# A two-helix minibinder on a Pseudomonas methyl-accepting transducer domain

The surface this binder covers is long and mostly helical. Valines, isoleucines and a methionine run along one target helix, a cluster of tryptophans sits alongside, and charged and polar side chains are scattered around them. It belongs to a methyl-accepting transducer domain-containing protein from an unclassified Pseudomonas, and the sequence may be just one domain of that protein.

The target sequence: MAQIRSGADDVIRSVDTIAAVITEQVRVTREMVSRVESVSTGTGALSANAGRSAVAAATWSNWRGHWINCRRASMSLEPGLVPSEYRSPL

The binder has 81 residues, arranged as two helices joined by a loop.

The starting design: PSKKEKLKAYKGLLKDQKDALKKLKKNHKKLQKSLKTLEKNGATAYASMAKKLVKMSKEDIKGQKQNIASTKSVIKATKNS

Predicted starting complex, target first:
Amino acid sequence: MAQIRSGADDVIRSVDTIAAVITEQVRVTREMVSRVESVSTGTGALSANAGRSAVAAATWSNWRGHWINCRRASMSLEPGLVPSEYRSPL
Amino acid sequence: PSKKEKLKAYKGLLKDQKDALKKLKKNHKKLQKSLKTLEKNGATAYASMAKKLVKMSKEDIKGQKQNIASTKSVIKATKNS
């Protein structure tokens, strides 16, 4: 007997996959901030590394909240409330 | 810390950065596949947000490659100091 996955199931799986990716991206980018900082104490040569990683971590963290909220309210939520693609933490 | 200790720390960081790049690339592929599935099924609101995540993921890969290049330069400069 052939099993056919519905379009709604495919959407749910994709949304869950994206949620898992966002969670992993937060973890990886935060880990890189920590590793660079532990190594780069007293050197400016790696400060750009830390800065880029910190911006990425903050952005992915904001998206995690947005994605979770969109999933909870999926019937009526407009996706107009998303963070900027990038933002320097100056 | 000695020159030898600095190089050990920088090379360890470089390895961690390369491992992180592999994870970023794997996750980028997952985002692209999920976006295609959302578009195929008419999930327009989710697809619109996923497109922005795919673009951001691509820029993070580029940034991590820059991070790797910078760490390699620091290793080279330290060897020559």

Every structure and binding effect described here comes from a model's prediction, not from an experiment. Each step mutates the best design so far and is compared with it.

## The ends of the helices

The first step changes binder Val74 to Ile. The valine sits late in helix 2, against target Ala45 and Leu46. The calculation finds little difference, and the valine stays. Isoleucine reaches the same neighbors, so its extra carbon seems to add nothing useful.

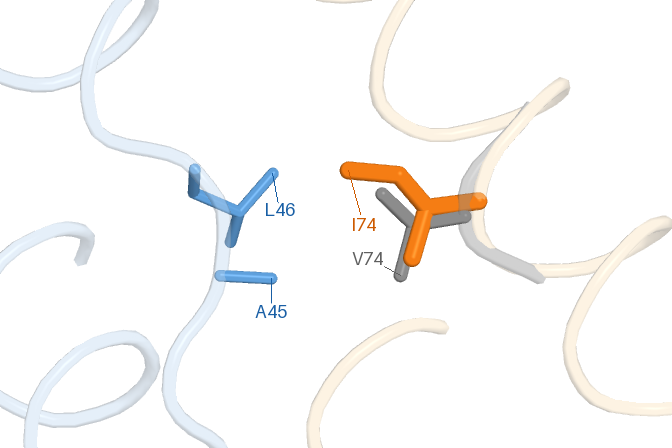
Val74 to Ile beside target Ala45 and Leu46, with the old side chain in gray, the new one in orange and target residues in blue. Only one of the repeated predictions is pictured each time, with dashes for its possible hydrogen bonds; some don't hold up in repeat predictions, and the text doesn't count them.

At the end of binder helix 1, Asn41 rests on target Gly7 and Val11. Changing Asn41 to Arg is expected to enhance affinity, and this becomes the best design so far. Arginine keeps those contacts and adds a salt bridge to target Asp10. The likely advantage is a long side chain that can lie along the surface while delivering a positive charge to the carboxylate. Elsewhere, binder Tyr46 and Asn67 gain hydrogen bonds to target Ser74 and Asn49, respectively.

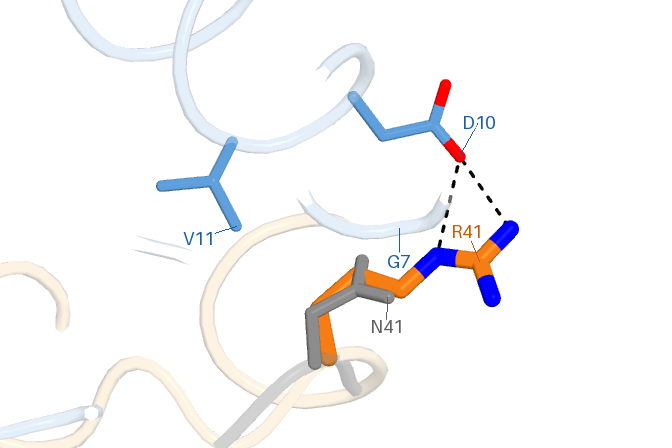
Asn41 to Arg, with target Gly7, Asp10 and Val11.

## Along helix 2

Two binder mutations come together next: Ala45 to Phe and Asp60 to Thr. The alanine only grazes target Pro83 and Ser84, while the aspartate hydrogen-bonds to target Trp60. The pair is favored by the calculation, and both are carried forward.

Phenylalanine lies against target Cys70 and Val82, and threonine preserves the hydrogen bond to the tryptophan. The ring may add useful nonpolar contact, or a neutral side chain may be cheaper to bury than aspartate. This step cannot separate the two.

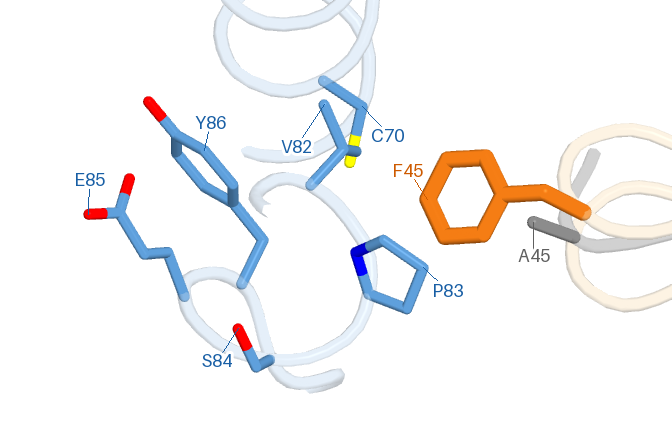
Ala45 to Phe, with target Cys70 and the stretch from Val82 to Tyr86.

Binder Thr71 hydrogen-bonds to target Asn49. With Thr71 to Ala, predicted affinity is essentially unchanged, so threonine is retained. Alanine has no lasting contact with the target, and binder Asn67 also loses a hydrogen bond to Asn49. These bonds may be worth little because water can satisfy the same groups.

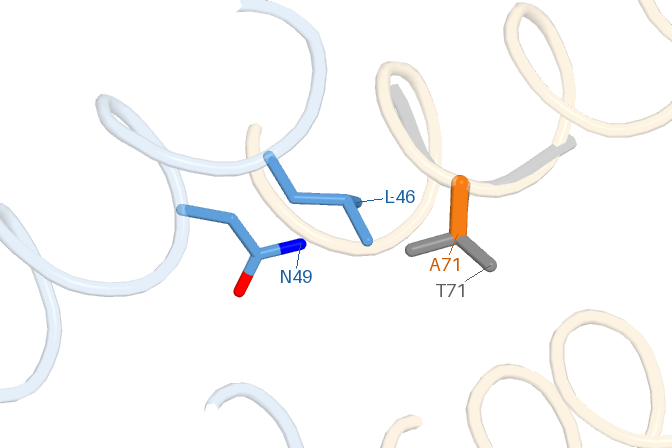
Thr71 to Ala near target Leu46 and Asn49.

The next step takes binder Thr60 to Ser, at the hydrogen bond to target Trp60. This is expected to reduce affinity, and threonine stays. Serine still makes the bond, while binder Leu24 loses touch with target Val28. Since aspartate, threonine and serine all bond to the tryptophan, that bond alone cannot explain the preference. Threonine's methyl group may fill space or hold the hydroxyl in a useful orientation.

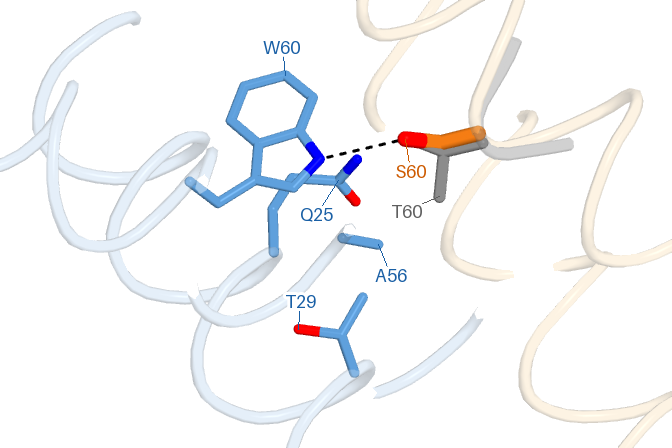
Thr60 to Ser among target Gln25, Thr29, Ala56 and Trp60.

Changing binder Phe45 to Lys replaces the ring that lies on target Cys70 and Val82. The calculation is indifferent, and phenylalanine remains. Lysine finds no consistent partner, which suggests that the ring's contacts contribute little. It also hints that Thr60 mattered more in the earlier pair, although that mutation is not tested alone.

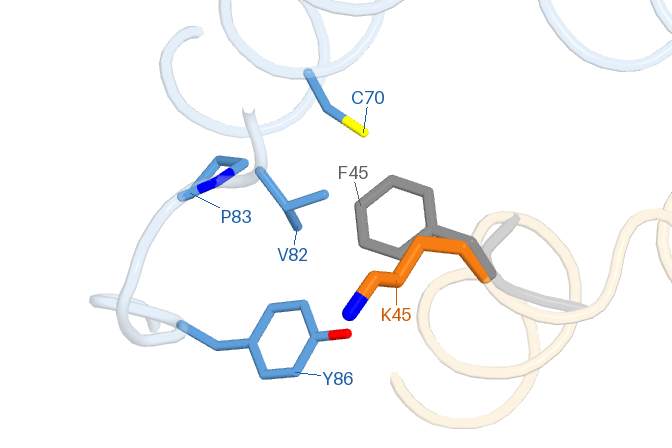
Phe45 to Lys, with target Cys70, Val82, Pro83 and Tyr86.

## The nonpolar face and its margins

Binder Leu31, on helix 1, nestles against target Ile18 and Val21. Leu31 to His is strongly disfavored by the calculation and is dropped. The model can no longer place the binder with confidence, so there are no reliable new contacts to describe. A plausible cause is that histidine's flat, polar ring fits poorly among aliphatic side chains, with no partners there for its nitrogens.

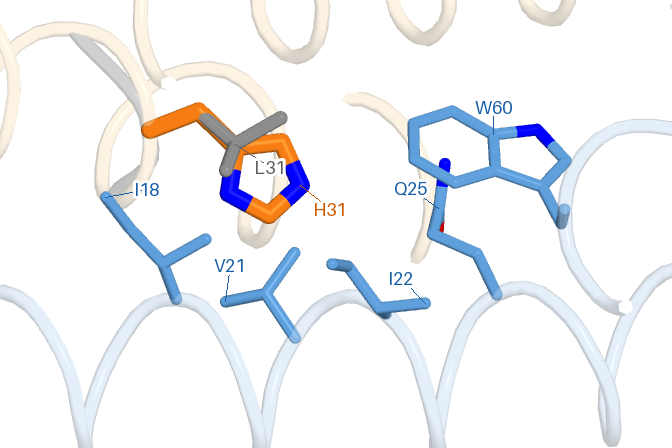
Leu31 to His, with the variant laid onto the earlier design's pose beside target Ile18, Val21, Ile22, Gln25 and Trp60.

One turn along, binder Ser34 touches target Ser14 and Ile18. Mutating Ser34 to Ala leaves expected affinity about where it was, and serine is kept. Alanine meets the same residues, so a small side chain appears sufficient, with or without a hydroxyl.

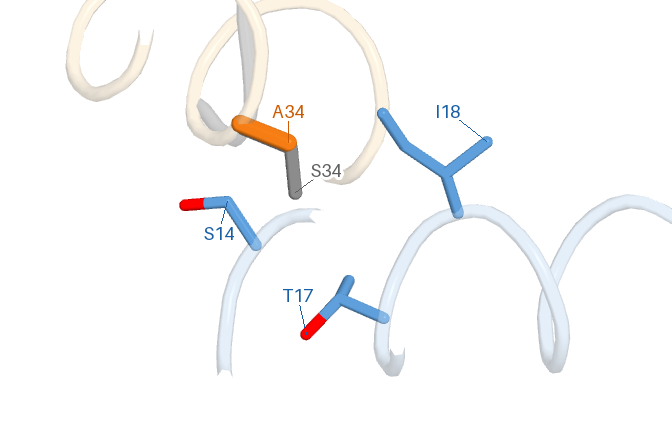
Ser34 to Ala next to target Ser14, Thr17 and Ile18.

On binder helix 2, one step combines Phe45 to Leu with Thr71 to Ser. The phenylalanine contacts target Cys70 and Val82, and the threonine bonds to target Asn49. The calculation rates the pair about level with the best design so far, and neither is adopted. Leucine holds on to Cys70 but not Val82, and serine keeps the hydrogen bond. This fits the tolerance each position has already shown.

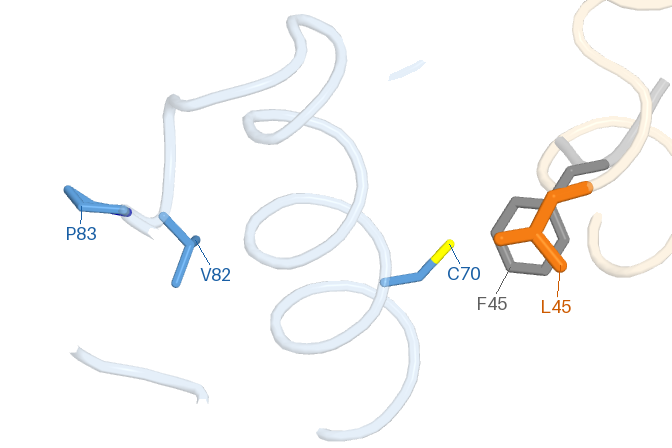
Phe45 to Leu, with target Cys70, Val82 and Pro83.

Binder Leu24 leans on target Val28. Swapping Leu24 to Ile has no appreciable predicted effect, so leucine stays. Isoleucine touches the same valine, suggesting that this contact is not fussy about where the side chain branches.

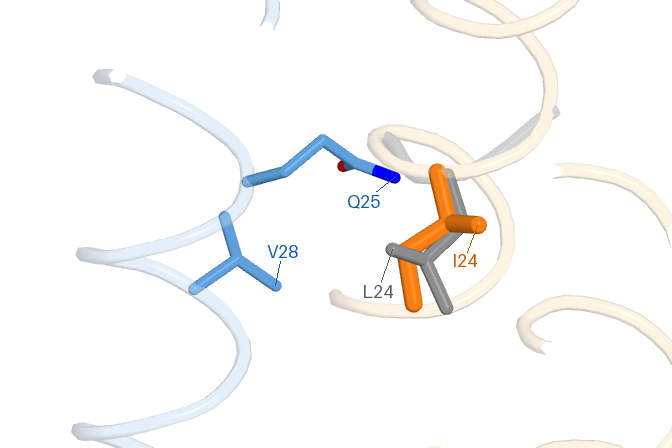
Leu24 to Ile beside target Gln25 and Val28.

## Charges and surface positions

Earlier in helix 1, binder Asp16 forms a salt bridge with target Arg35. Asp16 to Lys reverses its charge. The change is expected to reduce affinity sharply, and aspartate is retained.

The binder shifts on the target. Lys16 ends up against target Val28, with a hydrogen bond involving backbone to target Gln25. Binder Leu13 loses target Arg35 and Val36, and binder Tyr10 moves from target Val39 to Val36. Turning an attraction into a repulsion probably displaces the helix, which suggests that the salt bridge helps set its register.

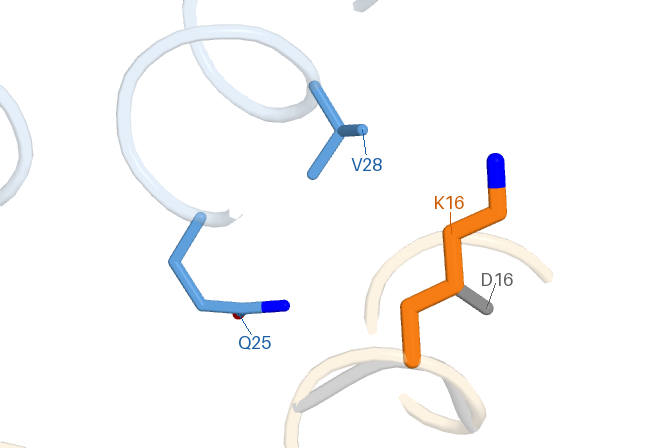
Asp16 to Lys, with the old binder laid onto the new pose near target Gln25 and Val28.

Binder Thr37 sits against target Asp10. The calculation neither favors nor disfavors Thr37 to Leu, and the mutation is set aside. Leucine touches the same aspartate, whose charged group presumably offers little to a larger nonpolar side chain.

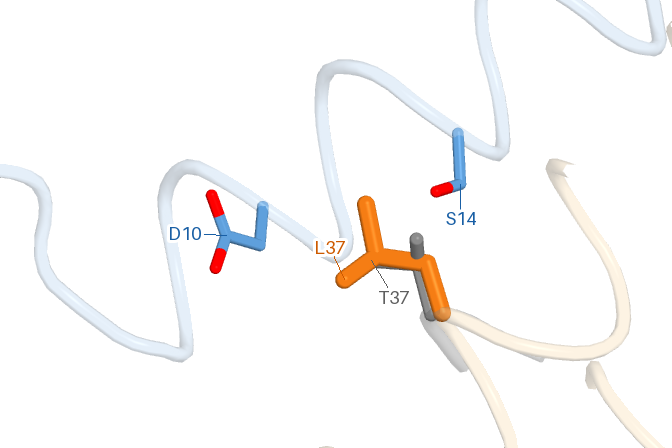
Thr37 to Leu, with target Asp10 and Ser14.

On helix 2, binder Gln66 lies along target Arg52. Trimming Gln66 to Ala barely alters predicted affinity, and glutamine stays. Alanine still reaches the arginine, so the amide seems dispensable. Binder Asn67 again gives up a hydrogen bond to target Asn49 without evident cost.

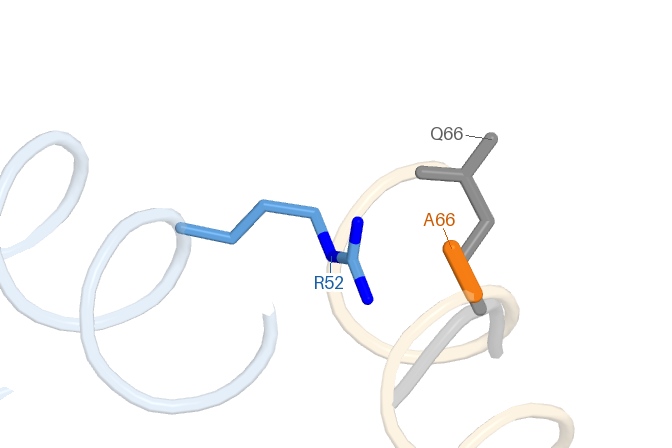
Gln66 to Ala beside target Arg52.

Binder Asp19 has no regular contact with the target, and the next step changes Asp19 to Lys. Expected affinity holds steady, and the design keeps its aspartate. Lysine makes no regular contact either. The contrast with position 16, a turn away, suggests that a charge reversal matters mainly where the residue has a partner across the interface.

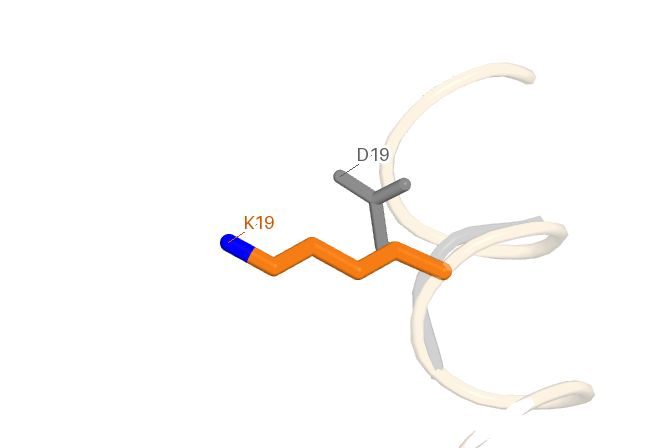
Asp19 to Lys, with no target residue close enough to be drawn.

Back at the binder ring that covers target Cys70 and Val82, the mutation is Phe45 to Gln. The calculation shows no real preference, so phenylalanine remains. Glutamine only brushes target Tyr86, while binder Tyr46 picks up contact with Cys70. With charged, aliphatic and polar replacements all tolerated, position 45 looks peripheral.

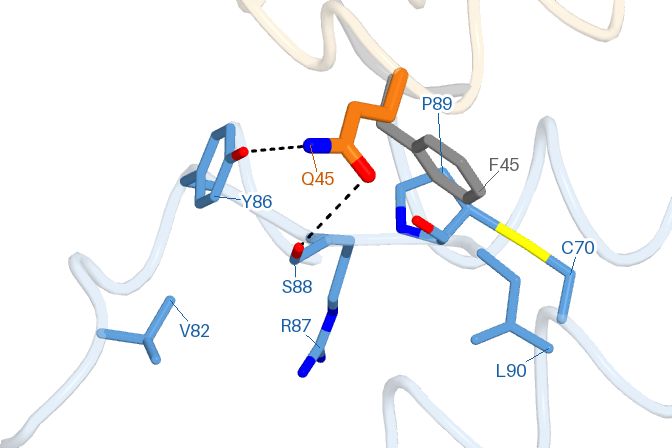
Phe45 to Gln, with target Cys70, Val82 and the stretch from Tyr86 to Leu90.

## Around target Asn49 and Asp10

This step mutates both binder helices, with Leu13 to Lys and Asn67 to Asp. The leucine is tucked against target Arg35, Val36 and Val39. The asparagine hydrogen-bonds to target Asn49, Arg52 and Ser53. Together the mutations are disfavored by the calculation, and both are discarded.

Lys13 leaves the leucine's patch for target Leu46. Asp67 gains a salt bridge with target Arg52 but loses the other hydrogen bonds, and binder Gln17 no longer bonds to target Asn49. The lost nonpolar packing, the disrupted polar network or both could be responsible. The new salt bridge evidently does not compensate.

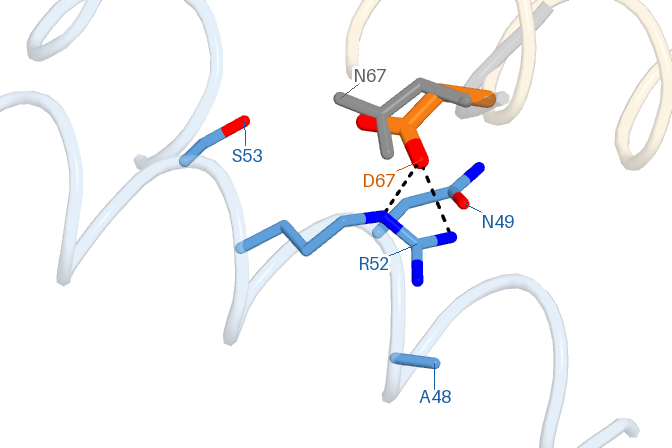
Asn67 to Asp among target Ala48, Asn49, Arg52 and Ser53.

In the best design so far, binder Gln17 reaches from helix 1 to hydrogen-bond with target Asn49. Gln17 to Glu is expected to enhance affinity and is carried forward. Glutamate keeps that bond and also lies against target Met32, while binder Asn67 loses a hydrogen bond to Asn49. A carboxylate may be a stronger acceptor for the asparagine's amide, and the added packing may help. No new salt bridge appears to explain the gain.

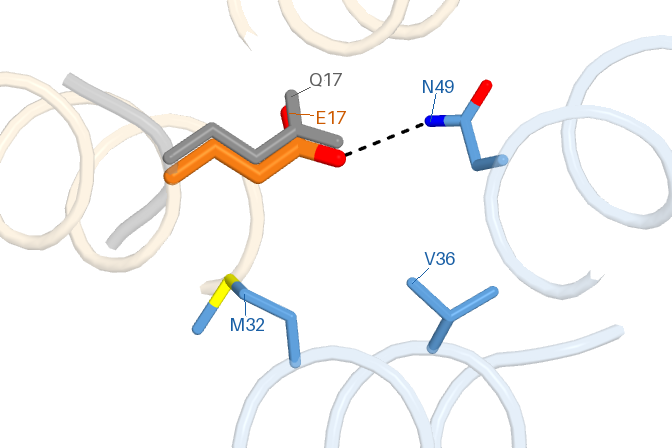
Gln17 to Glu, with target Met32, Val36 and Asn49.

Binder Thr37, still resting on target Asp10, is changed again: Thr37 to Ile. The calculation sees no meaningful change, and threonine stays. Isoleucine makes the same contact as threonine and leucine, so neither the hydroxyl nor extra bulk seems important here.

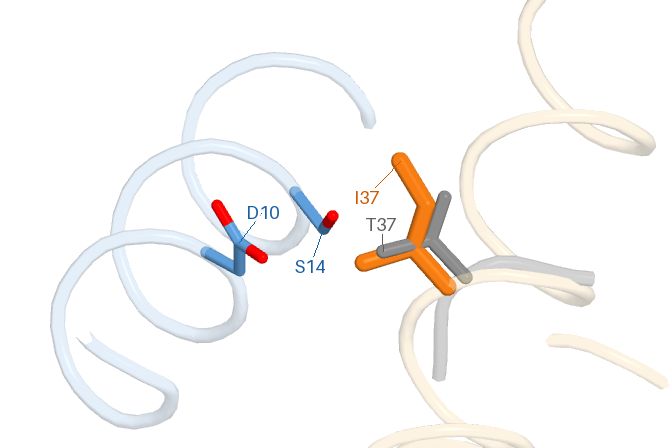
Thr37 to Ile, with target Asp10 and Ser14.

## The whole interface

The best design overall carries Gln17 to Glu, Asn41 to Arg, Ala45 to Phe and Asp60 to Thr. The calculation favors it by a wide margin over the start, and its interface is predicted with confidence.

The final sequence: PSKKEKLKAYKGLLKDEKDALKKLKKNHKKLQKSLKTLEKRGATFYASMAKKLVKMSKETIKGQKQNIASTKSVIKATKNS

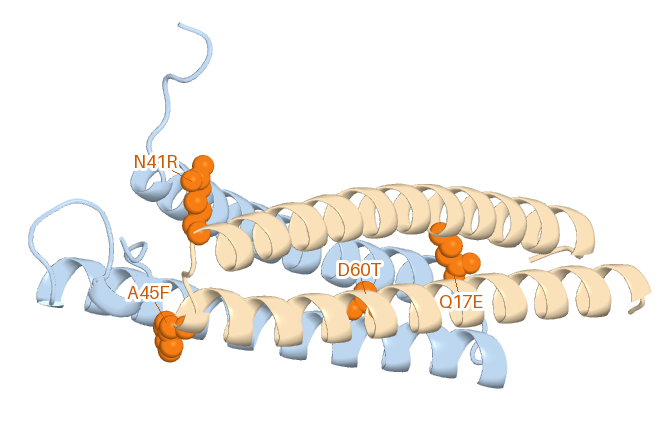
The final complex, with the target in pale blue, the binder in pale orange and side chains that differ from the start as orange spheres.

## What this target wants

The predictions favor a nonpolar core with well-matched charges toward its ends. On helix 1, binder Leu31 against target Ile18 and Val21 is best kept aliphatic. Binder Asp16 supplies the negative charge for target Arg35, and binder Arg41 the positive charge for target Asp10. Target Asn49 is better served by glutamate than glutamine at binder position 17.

On helix 2, the predictions prefer threonine to serine at binder position 60, beside target Trp60. Binder Tyr46, Met49, Leu53 and Met56 cover the target's tryptophan cluster in the model, although no step tests them. Binder positions 19, 24, 34, 37, 45, 66, 71 and 74 accept the replacements tried, with little predicted gain or loss.

The changes the calculation most clearly argues against are a polar ring at binder position 31 and a positive charge at position 16. It also disfavors lysine at 13 combined with aspartate at 67, so Leu13 and Asn67 are the safer choices.